Student: The target is dihydrofolate reductase from Burkholderiaceae: MSTPAISMIVARSRNHVIGKDNQMPWKISADLQFFKKVTMGYPIIMGRKTWESIGRPLPGRRNVVVSRNTNYSAIGAELVGSLDQALELLKEFKRVFVIGGQQLFTQAFPQADELFITEIEIQVDGDTYFEIPDPNDWQEAERILESEGDIQFAYVTLRRKAV

The starting minibinder is: MIFFYPFKDPKYQEKFQEIIEKGESKEAIEKLVEEVRKEGVKIDPEAIEFLAKLFEEDPKVYKKLKEAVKIVREMNQ

Here is the predicted structure of the unmutated complex.
């Protein structure tokens, strides 16, 4: 195949917040373990701010950072100039994961095949969001209800409908 | 998306990552934390501990992040 399947993975609040001041507004350990489980062994594609927030390559996965600044240094990761360049670099893989941030998710939506969304049942202030632009294009394939402490959340899998 | 800033200011986060990469001493972490606190920036050890979970499969990085959590907690008291 000349282009890998594209999955996106994100956790968002009830009001669709994914971040505030370059931080996640919540700390849910189960969701971190879910993120590792789903992505382990697959390439992960991220923007510069997401890369800076983790600071090092995540183990067991090929880390690709998208930045328009060709002089940017992402030691331990592979730097490319665009999502399309990331997909060309990774063309031998069956599947890749886009892990954020907001701008990269927006760029990936037209090509994405699968969404892994952790729906967290809290309402929080934020400055970055995850909004599905064409919600009728997506079919819910799975929903798993969970809780950690007082926080309720769900692991939701959406797949792009066949045309 | 998963992201957070343990030190909130990117320049301090970059310095922290250099300490991890070079395997620098506990004293280097202490000095960095003191610099950050002198500028009035509060360091959240819980954010560092949460980040450490992403690196459980890399024992060298995990150990250093857990050391940083202990140091920050002690200095916050």
């Amino acid at each position: 195949m000349s282009t890998p399947a594209i999955s996106m993975i994100v956790a968002r609040s009830r009001n669709h917040v994914i971040g505030k001041d370059n931080q996640m507004p919540w700390k849910i350990s189960a969701d971190l373990q879910f993120f590792k489980k789903v992505t382990m062994g697959y390439p992960i594609i991220m923007g510069r701010k997401t890369w800076e927030s983790i600071g090092r390559p995540l183990p067991g996965r090929r880390n690709v950072v998208v930045s328009r600044n060709t002089n940017y240094s992402a030691i331990g990761a592979e730097l490319v100039g665009s999502l399309d360049q990331a997909l060309e670099l990774l063309k031998e893989f069956k599947r890749v994961f886009v892990i954020g941030g907001q701008q990269l998710f927006t760029q990936a939506f037209p090509q994405a095949d699968e969404l892994f969304i952790t729906e967290i049942e809290i309402q929080v202030d934020g400055d970055t969001y995850f909004e599905i632009p064409d919600p009728n294009d997506w079919q819910e394939a799975e929903r798993i209800l969970e809780s950690e402490g007082d926080i309720q959340f769900a692991y939701v899998t959406l797949r792009r409908k066949a045309v | 998306m998963i992201f957070f800033y343990p030190f909130k200011d990117p320049k301090y986060q970059e310095k922290f990552q250099e300490i991890i990469e070079k395997g620098e001493s506990k004293e280097a972490i202490e000095k960095l934390v003191e610099e950050v606190r002198k500028e009035g920036v509060k360091i959240d050890p819980e954010a560092i501990e949460f980040l450490a979970k992403l690196f459980e499969e890399d024992p060298k990085v995990y150990k250093k992040l857990k050391e940083a959590v202990k140091i920050v907690r002690e200095m916050n008291q």

Tutor: No affinity experiments stand behind what follows; the structures and outcomes are all predictions.

Student: The binder's loop residue Glu57 forms a salt bridge with target Lys36 and rests against target Pro59. Would Glu57Leu make predicted binding better or worse?

Tutor: Much worse, so the starting design remains the current lead. The mutant has no reliable pose to inspect, but leucine cannot pair with lysine's positive charge, which probably matters here.

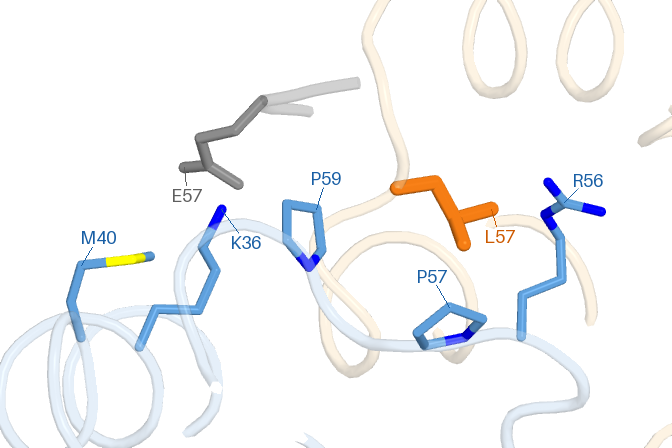
Glu57Leu, overlaid on the earlier pose near target Lys36 and Pro59, with the old side chain gray, the new one orange and target residues blue. Only one of the repeated predictions is pictured each time, with dashes for its possible hydrogen bonds; a bond that most other predictions lack is treated as absent in the text.

Student: In the binder's first helix, Gln13 hydrogen-bonds to the backbone of target Glu52, and Gln17 lies against target Gly55 and Arg56. Does Gln13Tyr/Gln17Asn make it stickier?

Tutor: Yes, it is predicted to be stickier and becomes the current lead. Tyr13 lies against target Ser53 and hydrogen-bonds to its backbone, while Asn17 hydrogen-bonds to Arg56. Either change could be responsible.

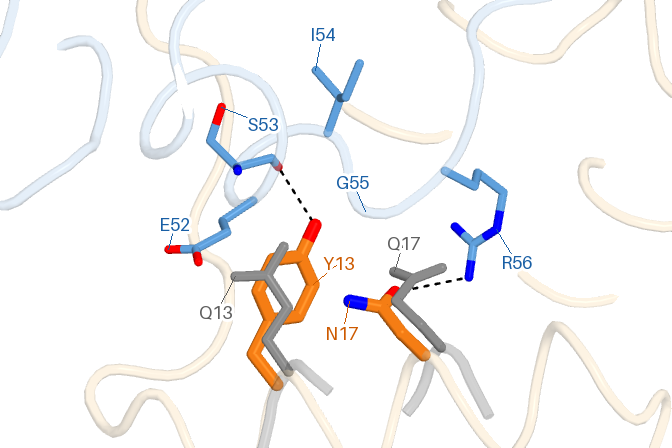
Gln13Tyr/Gln17Asn beside target Glu52, Ser53 and Arg56.

Student: Binder Lys8 and Ala47 graze target Gln23 and Lys27 respectively, and Phe55, in the third helix, covers target Arg56, Leu58 and Pro59. Is Lys8Thr/Ala47Glu/Phe55Val expected to keep, gain or lose binding?

Tutor: It is likely to lose a great deal, and is discarded. No dependable pose emerges. I suspect valine is too small to replace the ring, though the other changes may contribute.

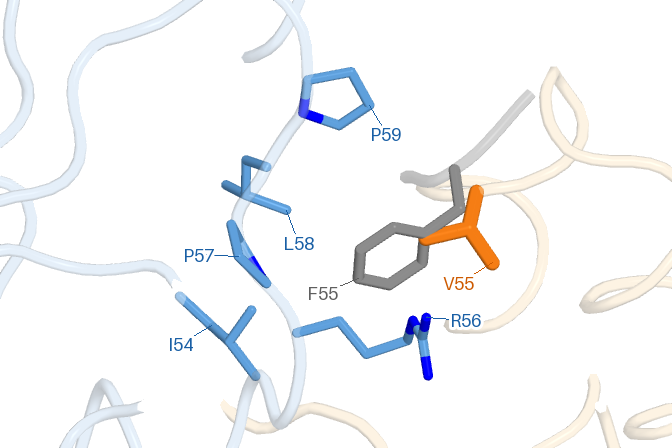
Phe55Val near target Arg56, Leu58 and Pro59.

Student: With Lys8 still at the edge, binder Ile20 leans on target Arg56, and Phe50 on target Lys27, Ile28, Ser29 and Leu32. Is Lys8Arg/Ile20Val/Phe50Glu favourable?

Tutor: No, it is predicted to be unfavourable, so the lead stands. Arg8 hydrogen-bonds to the backbone of target Asp21 and Asn22, but Val20 hardly reaches Arg56. Glu50 hydrogen-bonds to Ser29 and loses Ile28. Placing a charge on that partly greasy patch may cost more than the new bonds repay.

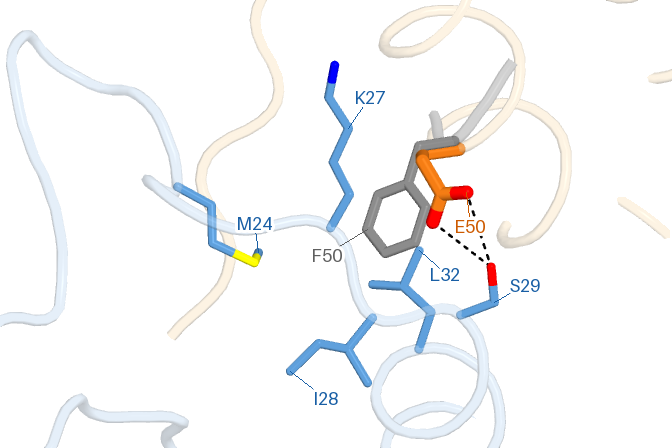
Phe50Glu beside target Lys27, Ile28, Ser29 and Leu32.

Student: Ile2, in the binder's opening loop, touches target Asn22 and Gln23. Is Ile2Pro a neutral change?

Tutor: Yes, neutral in the prediction, and it is not adopted. Pro2 sits against target Met24 instead, so the isoleucine's contacts seem replaceable.

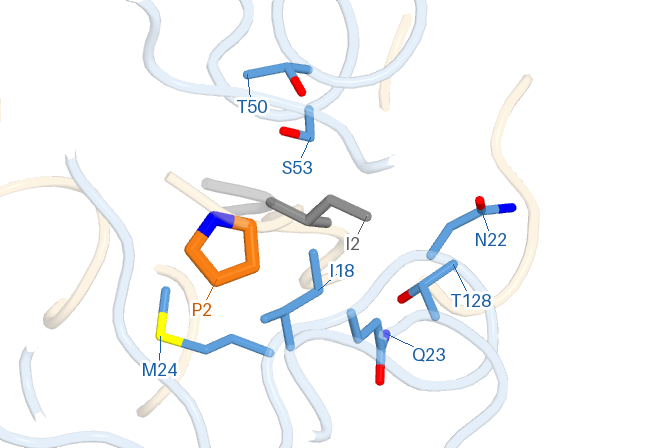
Ile2Pro near target Asn22, Gln23 and Met24.

Student: Binder Tyr13 holds target Ser53, Ile20 meets target Arg56, and Asp58 touches target Pro59. Would Tyr13Ala/Ile20Thr/Asp58Tyr bind better or worse?

Tutor: Far worse, by prediction, so we leave it. Thr20 hydrogen-bonds to Arg56 and Tyr58 keeps Pro59, but Ala13 only brushes target Glu52. Removing the tyrosine at 13 is a plausible cause, though it isn't tested alone.

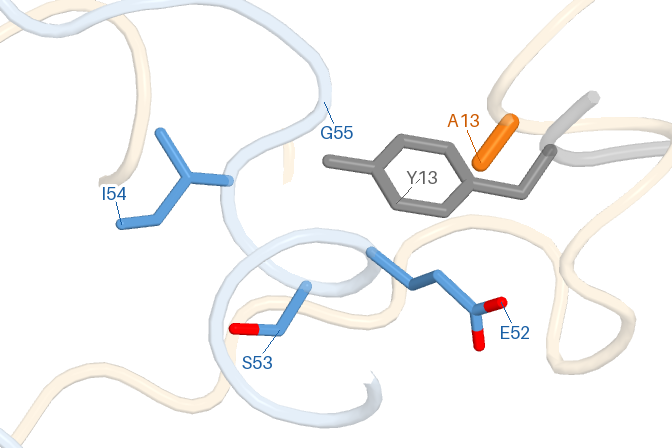
Tyr13Ala beside target Glu52 and Ser53.

Student: In the current lead, Glu21 of the first helix only skims target Arg56 and Ile75. Does Glu21Asp make the binder stickier?

Tutor: Yes, stickier as modelled, and this is now the current lead. Asp21 forms a salt bridge with Arg56, although binder Ile20 loses touch with that arginine. The charge is unchanged, so the shorter side chain probably positions it better.

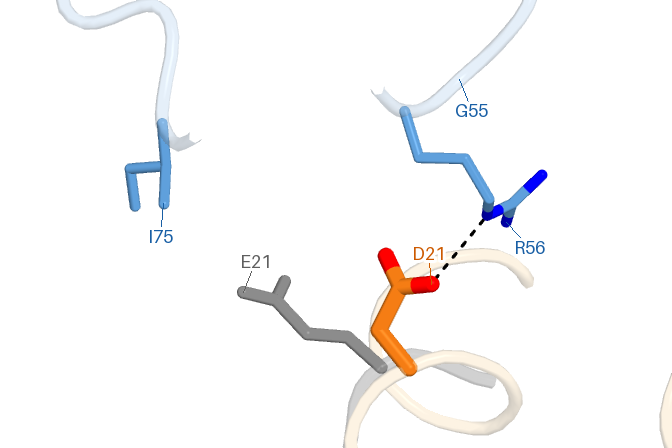
Glu21Asp near target Gly55, Arg56 and Ile75.

Student: Binder Tyr13 still holds target Ser53, and Glu57 pairs with target Lys36 while touching Met40 and Pro59. Should Tyr13Trp/Glu57Trp keep, gain or lose binding?

Tutor: It is likely to lose binding, and is dropped. Trp13 hydrogen-bonds to the backbone of target Glu52 and Ser53, and Trp57 spreads across Lys36, Met40, Pro59 and Gly60. The salt bridge is gone, however. Together with Glu57Leu, this suggests that hydrophobic contact cannot replace that charge.

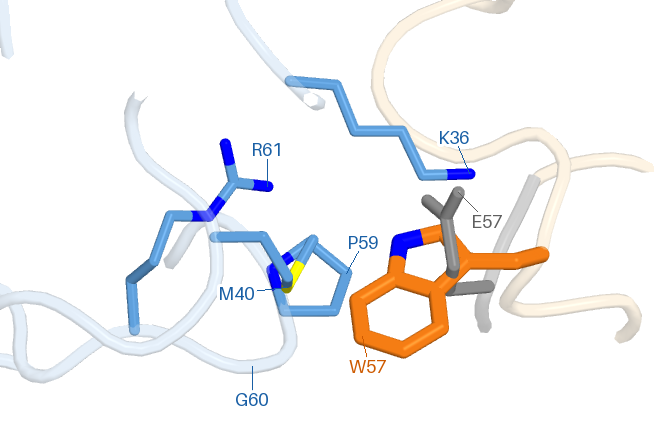
Glu57Trp against target Lys36, Met40, Pro59 and Gly60.

Student: Binder Ile2 touches target Asn22 and Gln23, Asn17 hydrogen-bonds to target Arg56, and Glu56 pairs with target Lys36. Is Ile2Phe/Asn17Ser/Glu56Asp favourable?

Tutor: No, it is computed to be strongly unfavourable, and the lead is unchanged. Ser17 and Asp56 preserve their bonds, Phe2 makes only glancing contacts, and binder Tyr13 slips off target Ser53. These differences don't clearly explain so large a loss.

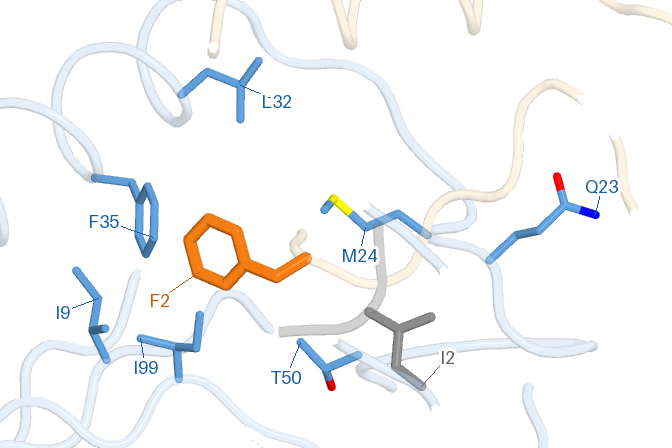
Ile2Phe near target Gln23, Met24 and Thr50.

Student: Now that the lead carries Asp21, with Ile2 still against target Asn22 and Gln23, is Ile2Pro neutral?

Tutor: Yes, it is again predicted neutral and is not kept. Pro2 just grazes target Met24, Ser53 and Ile99. Binder Met1 loses a hydrogen bond to target Thr50 while Phe4 gains one to Ser53, so the loop may compensate by shifting.

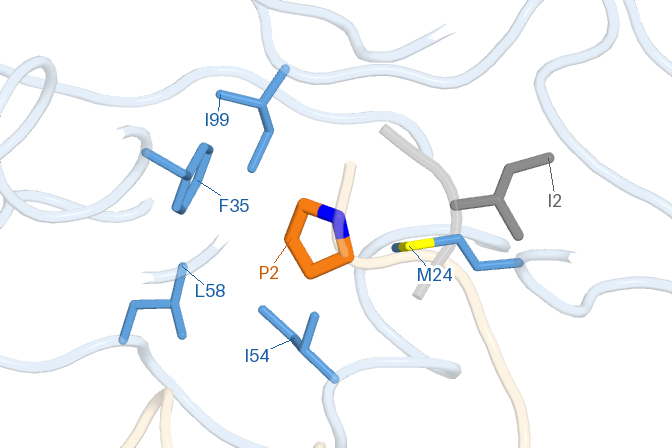
Ile2Pro, with the old binder overlaid on the new pose, near target Met24 and Ile99.

Student: In the same loop, Phe4 rests on target Met24 and Lys27, while Tyr5 contacts target Asn22, Gln23, Glu52 and Ser53. Would Phe4Asp/Tyr5Trp bind better or worse?

Tutor: Neither, according to the prediction, so the lead stays. Asp4 hydrogen-bonds to the Met24 backbone and forms a salt bridge with Lys27, while Trp5 lies on Ser53 and Ile54. But binder Asp44 loses its own bridge to Lys27, and Tyr13 leaves Ser53. Gains and losses may cancel.

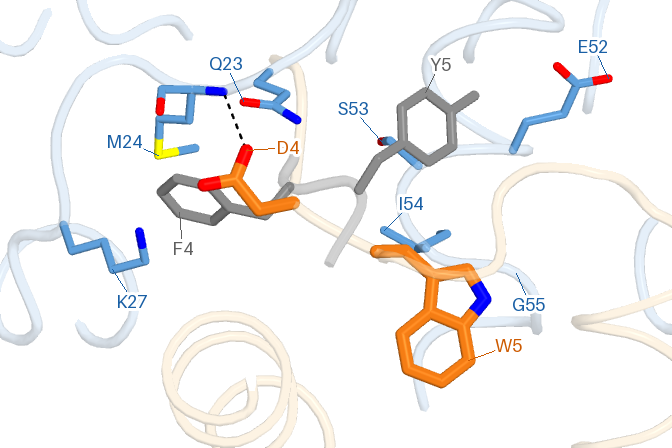
Phe4Asp/Tyr5Trp near target Met24, Lys27, Ser53 and Ile54.

Student: Binder Asp21 pairs with target Arg56. In the third helix, Phe50 covers target Lys27, Ile28 and Leu32, and Lys53 touches Leu32 and hydrogen-bonds to Ser29 and, through backbone, Lys36. Does Asp21Asn/Phe50Met/Lys53Leu make it stickier?

Tutor: Yes, it is predicted stickier and becomes the current lead. Asn21 hydrogen-bonds to both Arg56 and the backbone of target Gly55. Met50 keeps the ring's partners, and Leu53 nestles against Ser29 and Leu32, retaining the backbone bond. Flexible or branched nonpolar side chains plausibly suit Leu32, but this mutant cannot divide the credit.

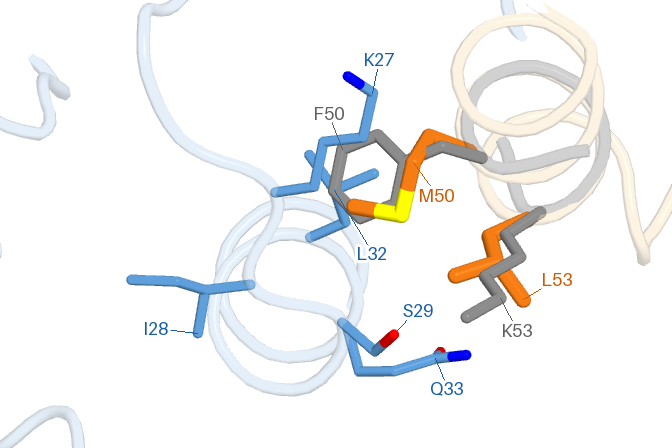
Phe50Met/Lys53Leu beside target Lys27, Ile28, Ser29 and Leu32.

Student: With binder Asn21 bonded to target Gly55 and Arg56, is Asn21Asp expected to keep, gain or lose binding?

Tutor: It is likely to lose binding, so Asn21 stays. The salt bridge returns, but the Gly55 bond disappears. An amide can donate a hydrogen bond to a backbone carbonyl, which a carboxylate cannot, and that may explain why asparagine is preferred in this background.

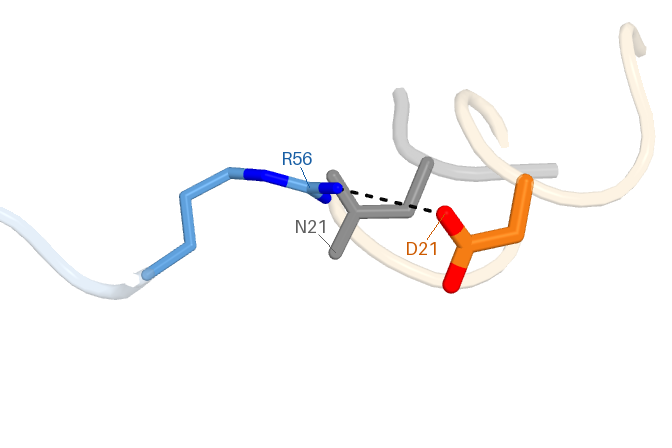
Asn21Asp, with the old binder overlaid on the new pose, beside target Arg56.

Student: Binder Asn17 bonds to target Arg56, Leu54 fits against target Leu32, Phe35 and Leu58, and Asp58 brushes target Pro59. Is Asn17Arg/Leu54Val/Asp58Asn favourable?

Tutor: No, it is predicted to be very unfavourable, and is set aside. Arg17 trades Arg56 for the backbone of target Glu52, Val54 reaches only Leu32, and Asn58 remains peripheral. An underfilled hydrophobic patch could be responsible, as could a positive charge near Arg56.

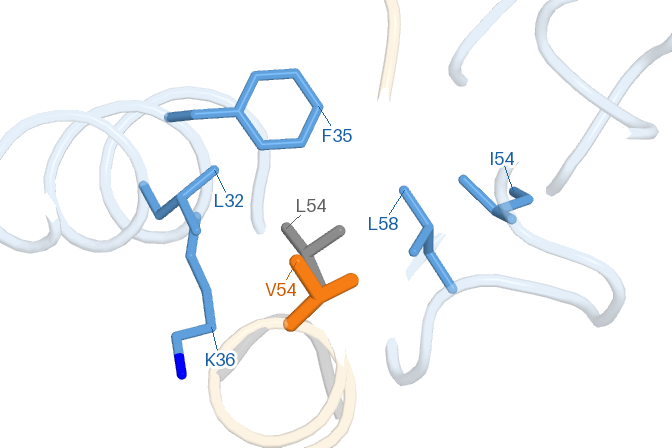
Leu54Val near target Leu32, Phe35 and Leu58.

Student: Binder Tyr5 now rests just on target Ser53. Is Tyr5His neutral?

Tutor: Yes, it is modelled as neutral, and we keep the lead. His5 touches Ser53 and also target Asn22, so a smaller ring seems sufficient here.

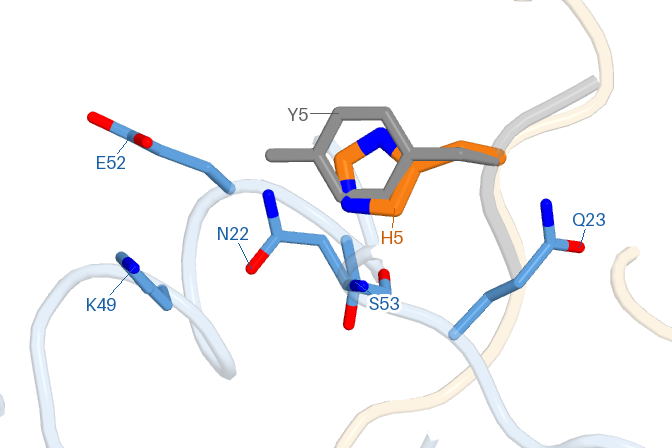
Tyr5His beside target Asn22 and Ser53.

Student: Binder Tyr5 touches target Ser53, Asn21 bonds to target Gly55 and Arg56, and Ala47 grazes target Lys27. Would Tyr5Lys/Asn21Phe/Ala47Leu bind better or worse?

Tutor: Much worse in the prediction, so it is not kept. Lys5 retains Ser53 and adds a backbone hydrogen bond with target Gln23, and Leu47 meets Lys27. Phe21 lies against Gly55 and Arg56 without bonding to them, and binder Asn17 also loses its bond to Arg56. That lost network is a likely cause, though the changes aren't separated.

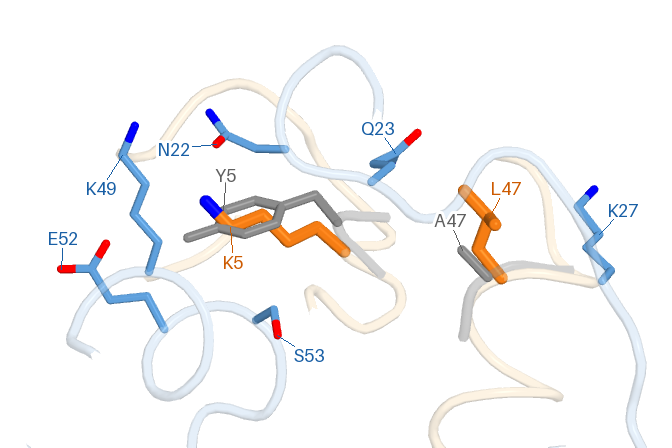
Tyr5Lys/Ala47Leu near target Gln23, Lys27 and Ser53.

Student: Which design comes out best overall?

Tutor: The one carrying Gln13Tyr/Gln17Asn/Glu21Asn/Phe50Met/Lys53Leu relative to the start. It is predicted to bind far better than the starting design, with a confidently modelled interface: MIFFYPFKDPKYYEKFNEIINKGESKEAIEKLVEEVRKEGVKIDPEAIEMLALLFEEDPKVYKKLKEAVKIVREMNQ

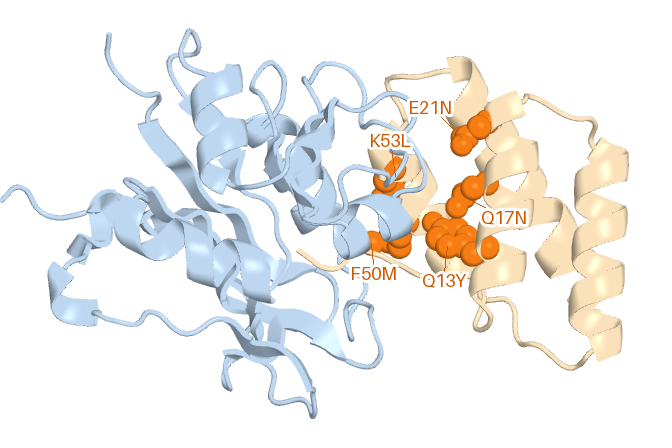
The whole final complex, with the target pale blue, the binder pale orange and side chains that differ from the start as orange spheres.

Student: So what does this target want from a binder?

Tutor: The predictions favour nonpolar side chains over target Ile28, Leu32, Phe35, Leu58 and Pro59, supplied by binder Met50, Leu53, Leu54 and Phe55. Beside them, they favour acids at binder positions 56 and 57 facing target Lys36, with the clearest evidence for Glu57. Along target Ser53 to Arg56, they favour Tyr13 and short hydrogen-bonding side chains at 17 and 21, especially Asn21.

The binder's opening loop anchors through Met1 and Phe3, with backbone bonds to target Ile99 and Met24, though neither position is varied. Positions 2, 4 and 5 tolerate some changes without predicted gain.

The predictions argue against replacing Glu57 with a hydrophobic residue. Less certainly, since these changes come in combinations, they argue against shrinking binder positions 13, 54 or 55, putting a charge at 50, or giving up the hydrogen bonds at 21.